Designing a nanobody against a DUF4878 domain-containing protein

An isoleucine on a strand of the target offers a binder both a hydrophobic side chain and a backbone available for hydrogen bonding. It belongs to a DUF4878 domain-containing protein from the Bacteroidota/Chlorobiota group. Every structure and outcome here is computed, so the verdicts reflect predicted interfaces and not measured affinities.

Target sequence: MKYMFLLLLLIAGCELIRIGPNSSGVIILSRETSIGSVYLFKAELDSNNSHAAVQILAKSDGTKYLARERYEMQSEMERLGRILANRTISLYRTDTLQNDSHRIILEFDYLKTYIFTTKKIDNQWYIVDIQNDKQ

Starting nanobody: QVQLVESGGGLVQAGGTLKLSCAASGSTSLIIIMAWYRQAPGKQRELVASITKGGITNYADSVKGRFTISKDNAENTLYLRMNSLKPEDTAVYYCKAQTKRGPVKWNYWGQGTQVTVSS

Modelled complex:
């Protein structure tokens, strides 16, 4: 029984779930869906896993970051973590931009909104843009 | 990371001209776009003009042909030259800068400068 739970946790990046806000259903934390990639990213920030959080990121042209670029982004993930980690996602909305591109709008703590642009690259969803929504 | 200070607002007669300035300091090399917004009493804040790092400009329809946005990269200063001012241009004008590092963007705002156009 213990090893079954450990095996699930070891594959957990694809198998973790979260109950969505309000009347929304279960969200699978994985790069198989656009909302799942964003929820996985938030979960990595919650766990202070900056290295894992960076792995969910890609360039807007659909290419991967270089290893040096990923290393240099870890401090930015730590900054985002200080702002977003352990905040409650109080609302989400998905806007389809194109077949392979979605905009995920998250509201945190019923107050602050962040916009995540996601793109499907090699049959997996990555985050290519993150910004706060107050203009 | 970025601080913005506006200046150049004031009281002017209709038909007059003003030039607004916005001095940027801090992590200015990360700025990808700067903009002027305005907010009149009882109204929502609206975009007036924007300029990208590469110099591409955009203007609200209400100000096209009258306002000119520009920047001085050496001094990290954004400008808005406002000609043919109308009473409906009366508002608090805000400078905005957006930075980007990897996929993450941040927005920074100045405190605003009052422009009042009398008839």
């Amino acid at each position: 029984m213990k090893y079954m739970f450990l095996l699930l946790l070891l594959i957990a990046g694809c198998e973790l779930i979260r109950i969505g806000p309000n009347s929304s259903g279960v969200i699978i934390l994985s790069r198989e869906t656009s909302i799942g990639s964003v929820y996985l990213f938030k979960a990595e920030l919650d766990s202070n896993n900056s290295h894992a959080a960076v792995q969910i990121l890609a360039k807007s042209d659909g290419t991967k970051y270089l290893a040096r670029e990923r290393y240099e982004m870890q401090s930015e993930m730590e900054r985002l973590g200080r702002i977003l980690a352990n905040r409650t996602i109080s609302l989400y909305r998905t806007d389809t931009l194109q077949n392979d591109s979605h905009r995920i709008i998250l509201e945190f703590d019923y107050l602050k909104t962040y916009i995540f642009t996601t793109k499907k690259i090699d049959n997996q969803w990555y985050i290519v843009d993150i910004q706060n929504d107050k203009q | 990371q970025v601080q913005l200070v506006e200046s150049g607002g004031g009281l002017v007669q209709a038909g007059g001209t003003l030039k607004l300035s916005c001095a940027a300091s801090g992590s200015t090399s990360l700025i990808i776009i700067m903009a002027w917004y305005r907010q009149a009493p009882g109204k929502q804040r609206e975009l007036v003009a924007s300029i990208t790092k590469g110099g591409i400009t955009n203007y609200a329809d209400s100000v096209k042909g009258r306002f000119t946005i520009s920047k001085d990269n050496a001094e990290n200063t954004l400008y808005l030259r406002m000609n043919s001012l109308k009473p409906e241009d009366t508002a608090v004008y805000y400078c905005k800068a957006q930075t980007k590092r990897g996929p993450v963007k941040w927005n920074y705002w100045g405190q605003g400068t009052q422009v009042t156009v009398s008839s």

Numbering runs sequentially along each chain, without an antibody scheme. The isoleucine is target Ile130, and nearby a helical surface mixes charged residues (Glu72, Glu76, Arg79) with nonpolar ones (Met73, Leu80, Ile83). The nanobody engages this site mainly through CDR3, where its Pro103 and Lys105 pair backbone to backbone with target Ile130. All mutations are in the binder, in CDR3 unless noted. Each design is compared with the parent sequence, meaning the best one so far.

1. G102Y and P103V replace a glycine that grazes target Tyr65 and Met73 and a proline resting on target Leu57, Tyr65 and Val128. The pair is predicted to be advantageous and is carried forward. Binder Tyr102 lies against target Glu72 and Met73, hydrogen bonding to the glutamate, while Val103 keeps the backbone pairing and adds packing on target Ile130. Binder Arg101 and Asn107 also gain polar contacts. Fuller coverage of the surface probably helps, though neither mutation can be credited alone.

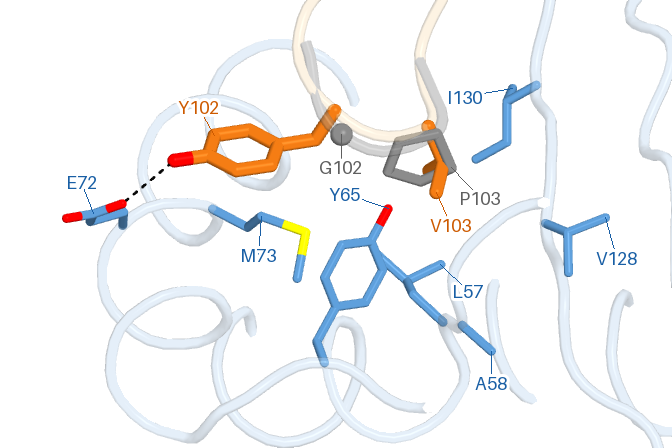
G102Y and P103V, with old side chains gray, new ones orange, and target residues including Tyr65, Glu72 and Ile130 blue. The close-ups each come from a single predicted structure, whose polar contacts are dashed; the text counts only contacts that most of the models share.

2. R101K alters an arginine that hydrogen bonds to target Ser75 and forms a salt bridge with Glu76, while Y102Q removes the ring lying on target Glu72 and Met73. The design is predicted to be tolerated, and the parent sequence stays. Binder Lys101 rests on target Glu76, and Gln102 on target Met73. The lost polar bonds seem to contribute little, perhaps because water competes for them.

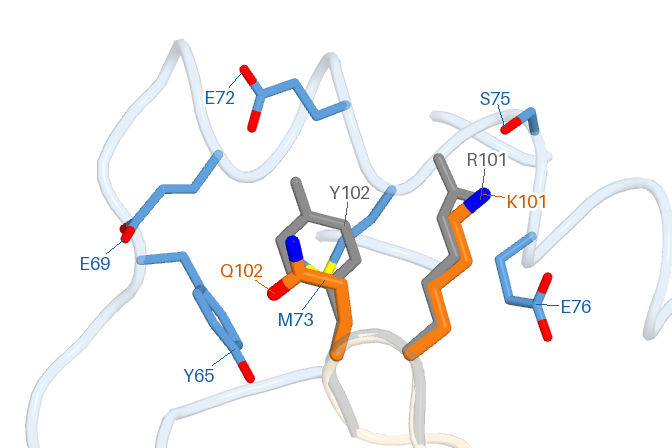
R101K and Y102Q beside target Glu72, Met73, Ser75 and Glu76.

3. V104N changes a valine nestled against target Glu76 and Ile130, and N107H an asparagine that hydrogen bonds to target Gln131 and Asn132. The result is computed to be unfavorable. Binder Asn104 only brushes its neighbors, and His107 retains just its backbone bond to target Asn132. A polar amide may suit the partly nonpolar surroundings poorly, but the lost hydrogen bonds could also be responsible.

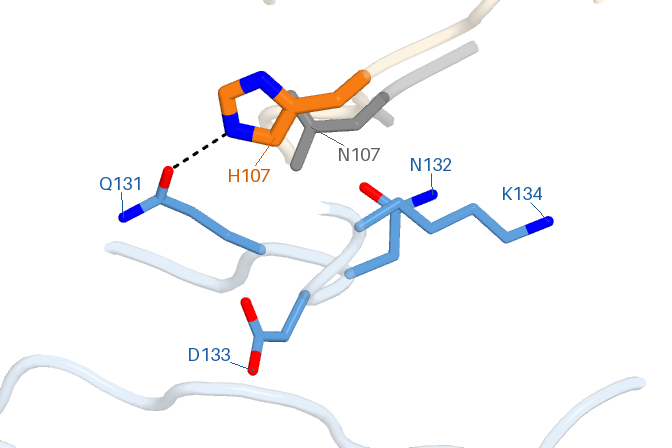
N107H near target Gln131, Asn132, Asp133 and Lys134.

4. Binder Val103 sits on target Leu57, Tyr65, Val128 and Ile130, and binder Tyr108 hydrogen bonds to target Arg79. Mutating them together, as V103Y and Y108Q, is predicted to be severely damaging. No reliable binding pose emerges. Tyrosine may be too bulky beside the paired backbones, although its effect cannot be separated from the change at 108.

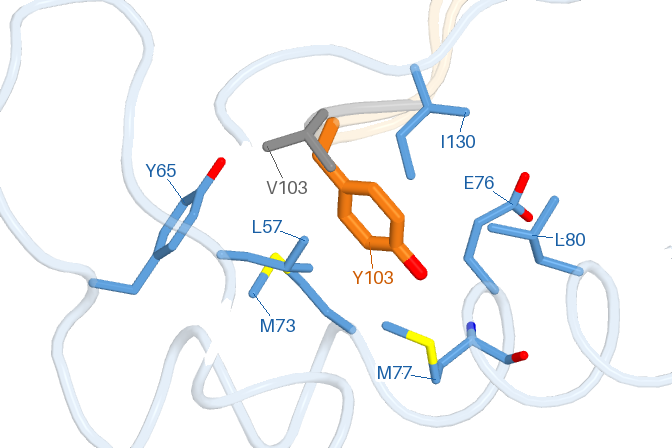
V103Y among target Leu57, Tyr65, Met73, Met77 and Ile130.

5. K96R changes a lysine with no lasting target contact, and Y102P takes the tyrosine off target Glu72 and Met73. The computed effect is neutral, so neither is kept. Both new side chains merely skim the target. Binder Arg101 loses its bonds to target Ser75 and Glu76, while binder Val103 trades target Tyr65 for Met73 and bonds through its backbone to Glu76. The loop appears to compensate by settling differently.

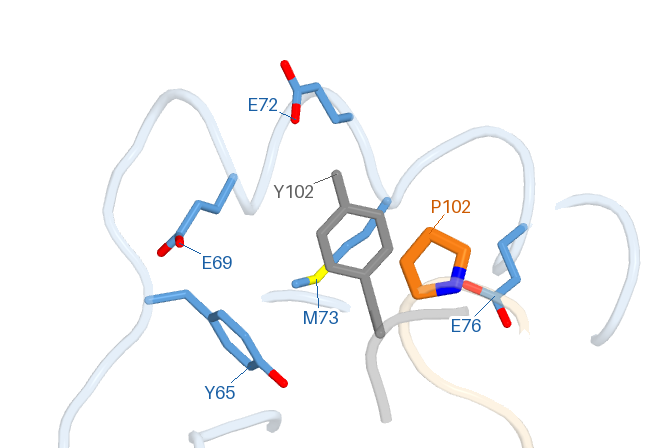
Y102P beside target Tyr65, Glu72, Met73 and Glu76.

6. This design combines Y102N, V104I, N107Y and Y108L. In the parent sequence, the valine contacts target Glu76 and Ile130, and the other residues hydrogen bond to target Glu72, Gln131, Asn132 and Arg79. The combination is computed to be strongly unfavorable. The nanobody cannot be placed with confidence, so there are no contacts to show which mutation is at fault.

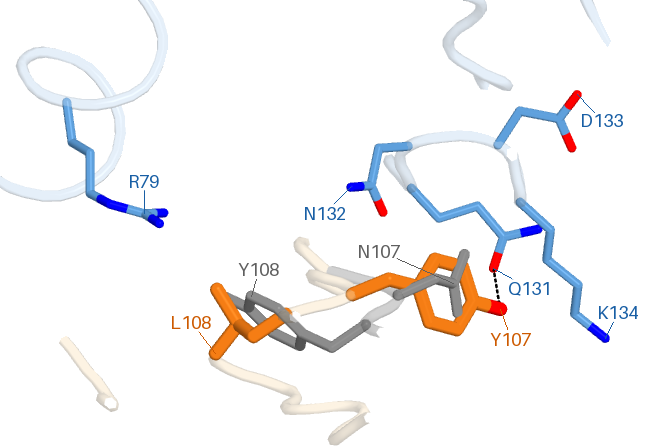
N107Y and Y108L with target Arg79, Gln131 and Asn132.

7. K96F, Y102Q, V103T and V104D change the noncontacting lysine and the stretch that spans the site from target Glu72 to Ile130. They are predicted to be highly damaging, and no dependable pose results. Glutamine at 102 is tolerated in design 2, which shifts suspicion elsewhere. Threonine would bring a hydroxyl to a hydrophobic patch, and aspartate would place negative charge near target Glu76. Either could be costly.

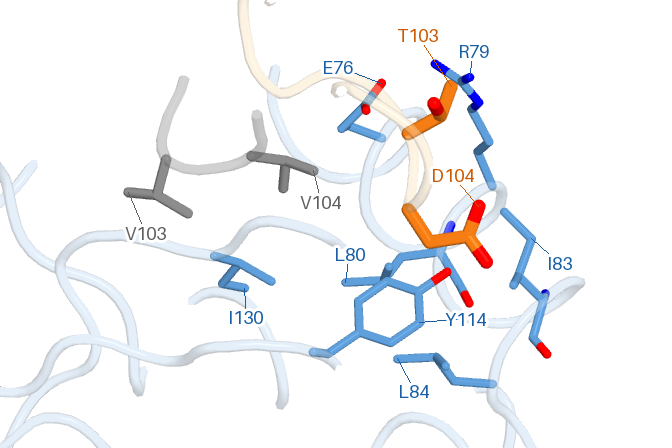
V103T and V104D laid onto the parent pose, near target Glu76, Leu80 and Ile130.

8. V103I enlarges the valine on the patch around target Leu57 and Val128, and N107R replaces the asparagine bonded to target Gln131 and Asn132. The pair is predicted to be tolerated, leaving the parent sequence unchanged. Binder Ile103 reaches target Met73, Ile127 and Asp129, and Arg107 forms a salt bridge with target Asp133. However, binder Arg101 and Trp106 lose their bonds to target Glu76, so gains and losses plausibly cancel.

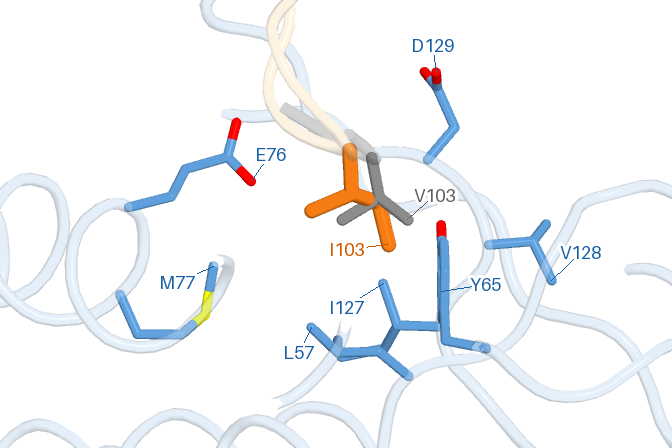
V103I among target Leu57, Tyr65, Ile127, Val128 and Asp129.

9. Y102I replaces the tyrosine on target Glu72 and Met73, while V103P returns proline to the valine's hydrophobic patch. This design is computed to be neutral and is not adopted. Binder Ile102 lies on target Tyr65 and Met73, and Pro103 meets target Leu57 and Met77 with its backbone pairing intact. Nonpolar packing at 102 can apparently stand in for tyrosine, at least beside proline.

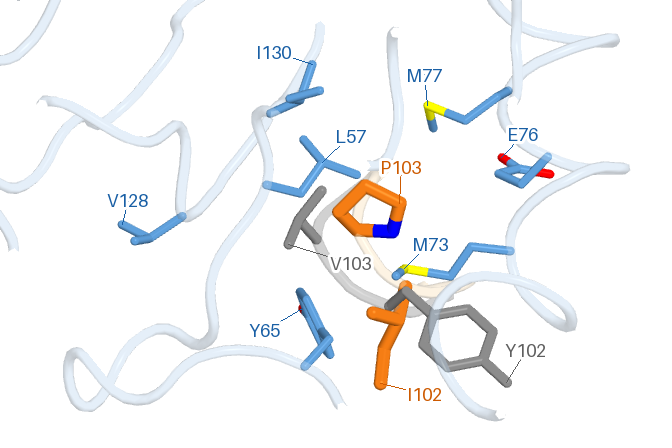
Y102I and V103P with target Leu57, Tyr65, Met73 and Met77.

10. I33R changes a CDR1 residue with no persistent target contact, and N107K the asparagine held by target Gln131 and Asn132. Computed to be favorable, this design becomes the parent sequence. Binder Lys107 hydrogen bonds to the backbone of target Asn132 and Lys134, while Arg33 finds no steady partner. Elsewhere, binder Gln1, Tyr37 and Lys100 engage target Arg79, Gln135 and Asp129, respectively, as binder Arg101 loses its polar bonds. Lysine's reach may suit the target's terminal loop, but an indirect effect of I33R is also possible.

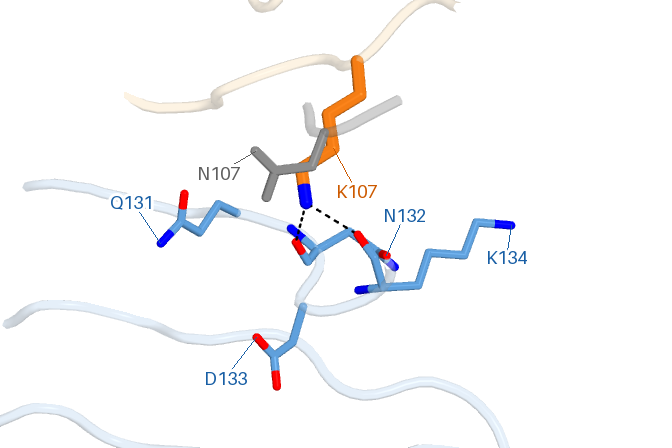
N107K alongside target Gln131, Asn132, Asp133 and Lys134.

11. K53R and G54D alter noncontacting CDR2 residues. With them, Y102G removes a ring now spread over target Tyr65, Glu69, Glu72 and Met73, and K107N replaces the lysine bonded to the target backbone. The set is predicted to be very damaging. Binder Gly102 scarcely reaches target Met73, Asn107 resumes its earlier bonds, and the contacts of binder Gln1, Tyr37 and Lys100 disappear. Since the CDR2 residues remain unengaged, the reversions are the likelier cause.

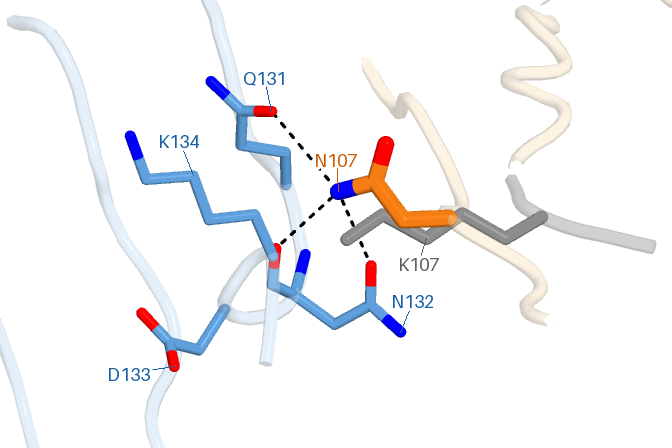
K107N beside target Gln131, Asn132 and Lys134.

12. G54D in CDR2, Q98L and T99R change residues with little or no target contact. They come with W106F, at a tryptophan that hydrogen bonds to target Glu76 and leans on Arg79, Leu80 and Ile83. The design is predicted to be advantageous, and all four mutations are carried forward. Binder Phe106 settles among target Leu80, Tyr114, Ile130, Gln131 and Asn132. Binder Arg99 forms a salt bridge with target Glu76 despite lying against the positive Arg79, while binder Asp54 and Leu98 make no steady contact. The smaller ring may fit better toward the strand as arginine takes over the glutamate.

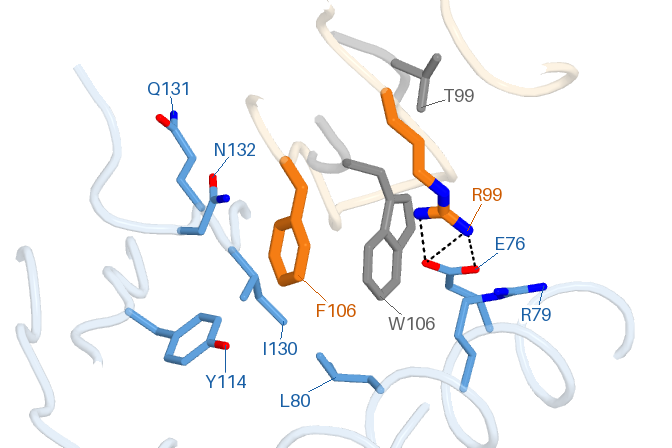
W106F and T99R with target Glu76, Arg79, Leu80, Tyr114 and Ile130.

13. R33I, Y102G, F106W and K107N all restore starting residues. They remove the noncontacting CDR1 arginine, the tyrosine on the target helix, the phenylalanine between target Leu80 and Ile130, and the lysine along target Gln131 to Lys134. The outcome is computed to be strongly unfavorable. Binder Gly102 loses touch with the target, Trp106 shifts toward target Arg79 and Ile83, and binder Arg99 loses its salt bridge. Y102G and K107N also appear in design 11, suggesting that at least one is costly.

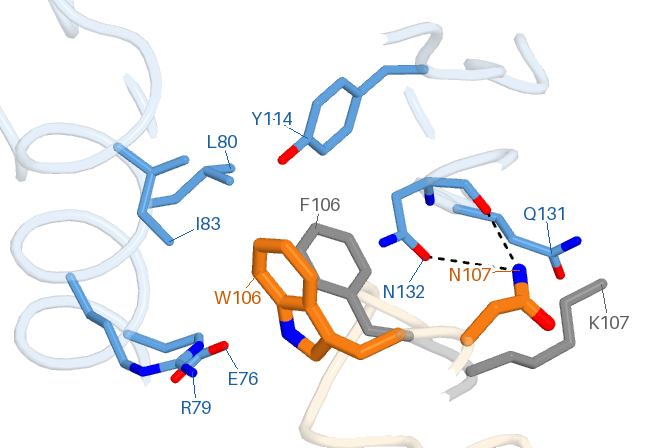
F106W and K107N near target Arg79, Leu80, Ile83 and Asn132.

14. S27F changes a noncontacting CDR1 serine, R101T and V104I alter residues resting on target Glu76, and F106N replaces the ring beside target Leu80 and Tyr114. Together they are predicted to be severely damaging, with no trustworthy pose. Losing aromatic packing is a plausible cause. Isoleucine at 104 also appears in design 6, so even an extra methyl group there may be unwelcome.

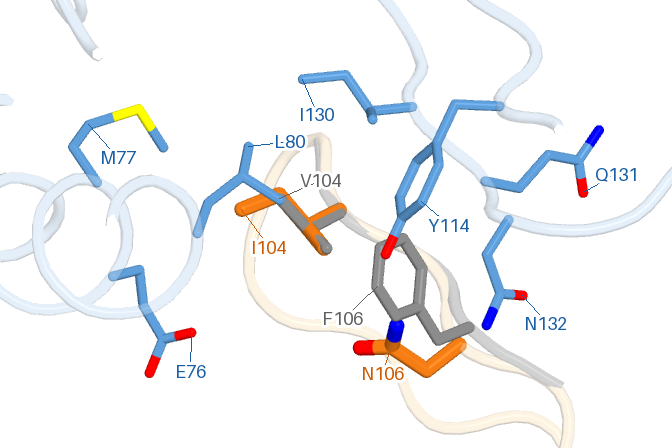
F106N and V104I among target Glu76, Leu80, Tyr114 and Ile130.

15. Y102F removes the hydroxyl from the tyrosine that hydrogen bonds to target Glu72, and V104G deletes the side chain against target Glu76. The pair is computed to be highly unfavorable, and the complex cannot be modelled confidently. Because designs 2, 5 and 9 manage without that hydrogen bond, glycine is the stronger suspect. It could leave a gap and loosen the segment that pairs with the target strand.

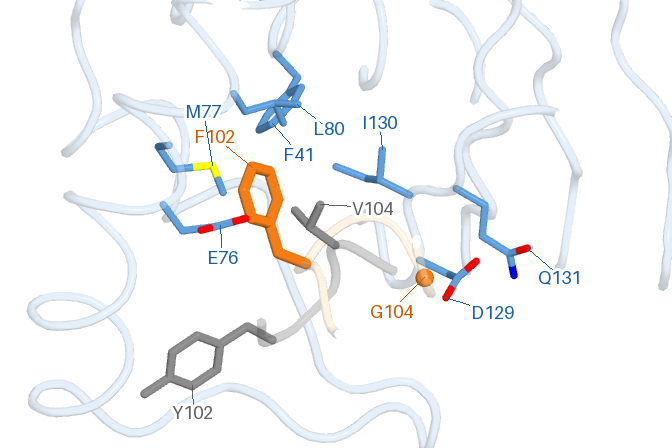
Y102F and V104G laid onto the parent pose, with target Glu76, Met77, Leu80 and Ile130.

16. S27N and R101K change the noncontacting CDR1 serine and the arginine on target Glu76. Alongside them, V103G removes the valine from its hydrophobic patch, and K105Y replaces a lysine salt-bridged to target Asp129. This design is predicted to be damaging. Binder Gly103 and Tyr105 still pair with the backbone of target Ile130, and the tyrosine lies on target Asp129 and Gln131. The missing valine packing and salt bridge probably explain the decline, suggesting that backbone pairing needs side-chain support.

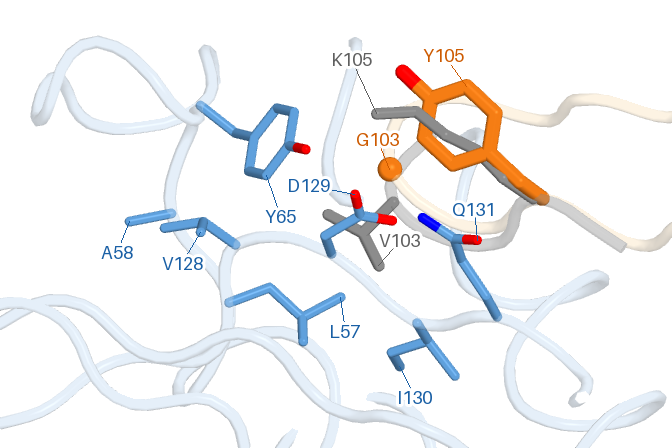
V103G and K105Y beside target Leu57, Val128, Asp129 and Ile130.

17. S27P alters the same CDR1 serine, R99I the arginine paired with target Glu76, Y102W the tyrosine on the target helix, and F106V the ring between target Leu80 and Ile130. The combination is computed to be strongly unfavorable. Binder Trp102 covers the same residues as tyrosine without the hydrogen bond, but Ile99 has no steady contact and Val106 only grazes target Arg79. Binder Lys107 also loses hydrogen bonds. The losses at 99 and 106 seem the likeliest explanation.

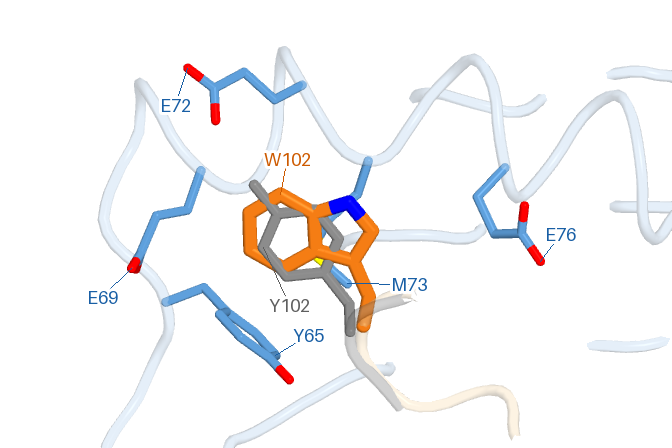
Y102W with target Tyr65, Glu69, Glu72 and Met73.

Design 12 is the best overall, with a confidently modelled interface predicted to be far more favorable than the starting one. It carries I33R, G54D, Q98L, T99R, G102Y, P103V, W106F and N107K.

Final nanobody: QVQLVESGGGLVQAGGTLKLSCAASGSTSLIIRMAWYRQAPGKQRELVASITKDGITNYADSVKGRFTISKDNAENTLYLRMNSLKPEDTAVYYCKALRKRYVVKFKYWGQGTQVTVSS

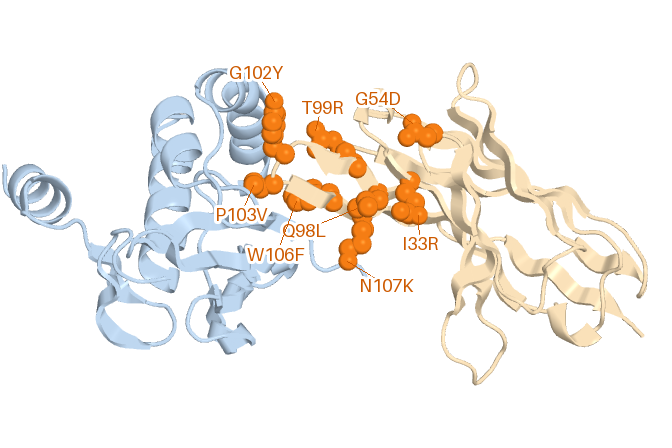
The final complex, with the target pale blue, the binder pale orange, and side chains that differ from the start as orange spheres.

The predictions favor a CDR3 whose positions 103 and 105 pair with the backbone of target Ile130, supported by close-fitting side chains. Position 103 suits a modest nonpolar residue, such as valine, isoleucine or proline. Position 104 favors valine, as every design replacing it fares worse. At 102, tyrosine covers the surface around target Met73, although glutamine, proline and isoleucine are tolerated in an earlier parent sequence. At 106, phenylalanine spans target Leu80, Tyr114 and Ile130.

Around this core, the favored design sets binder Arg99 against target Glu76, Lys105 against target Asp129, and Lys107 along the target's terminal backbone, with framework Trp109 on target Gln135. An added salt bridge does not guarantee a gain, as design 8 shows.

The predictions argue against glycine at 102 to 104, tyrosine or threonine at 103, polar or acidic residues at 104, and small side chains at 106. Because every design changes several residues at once, these preferences are inferences from combinations.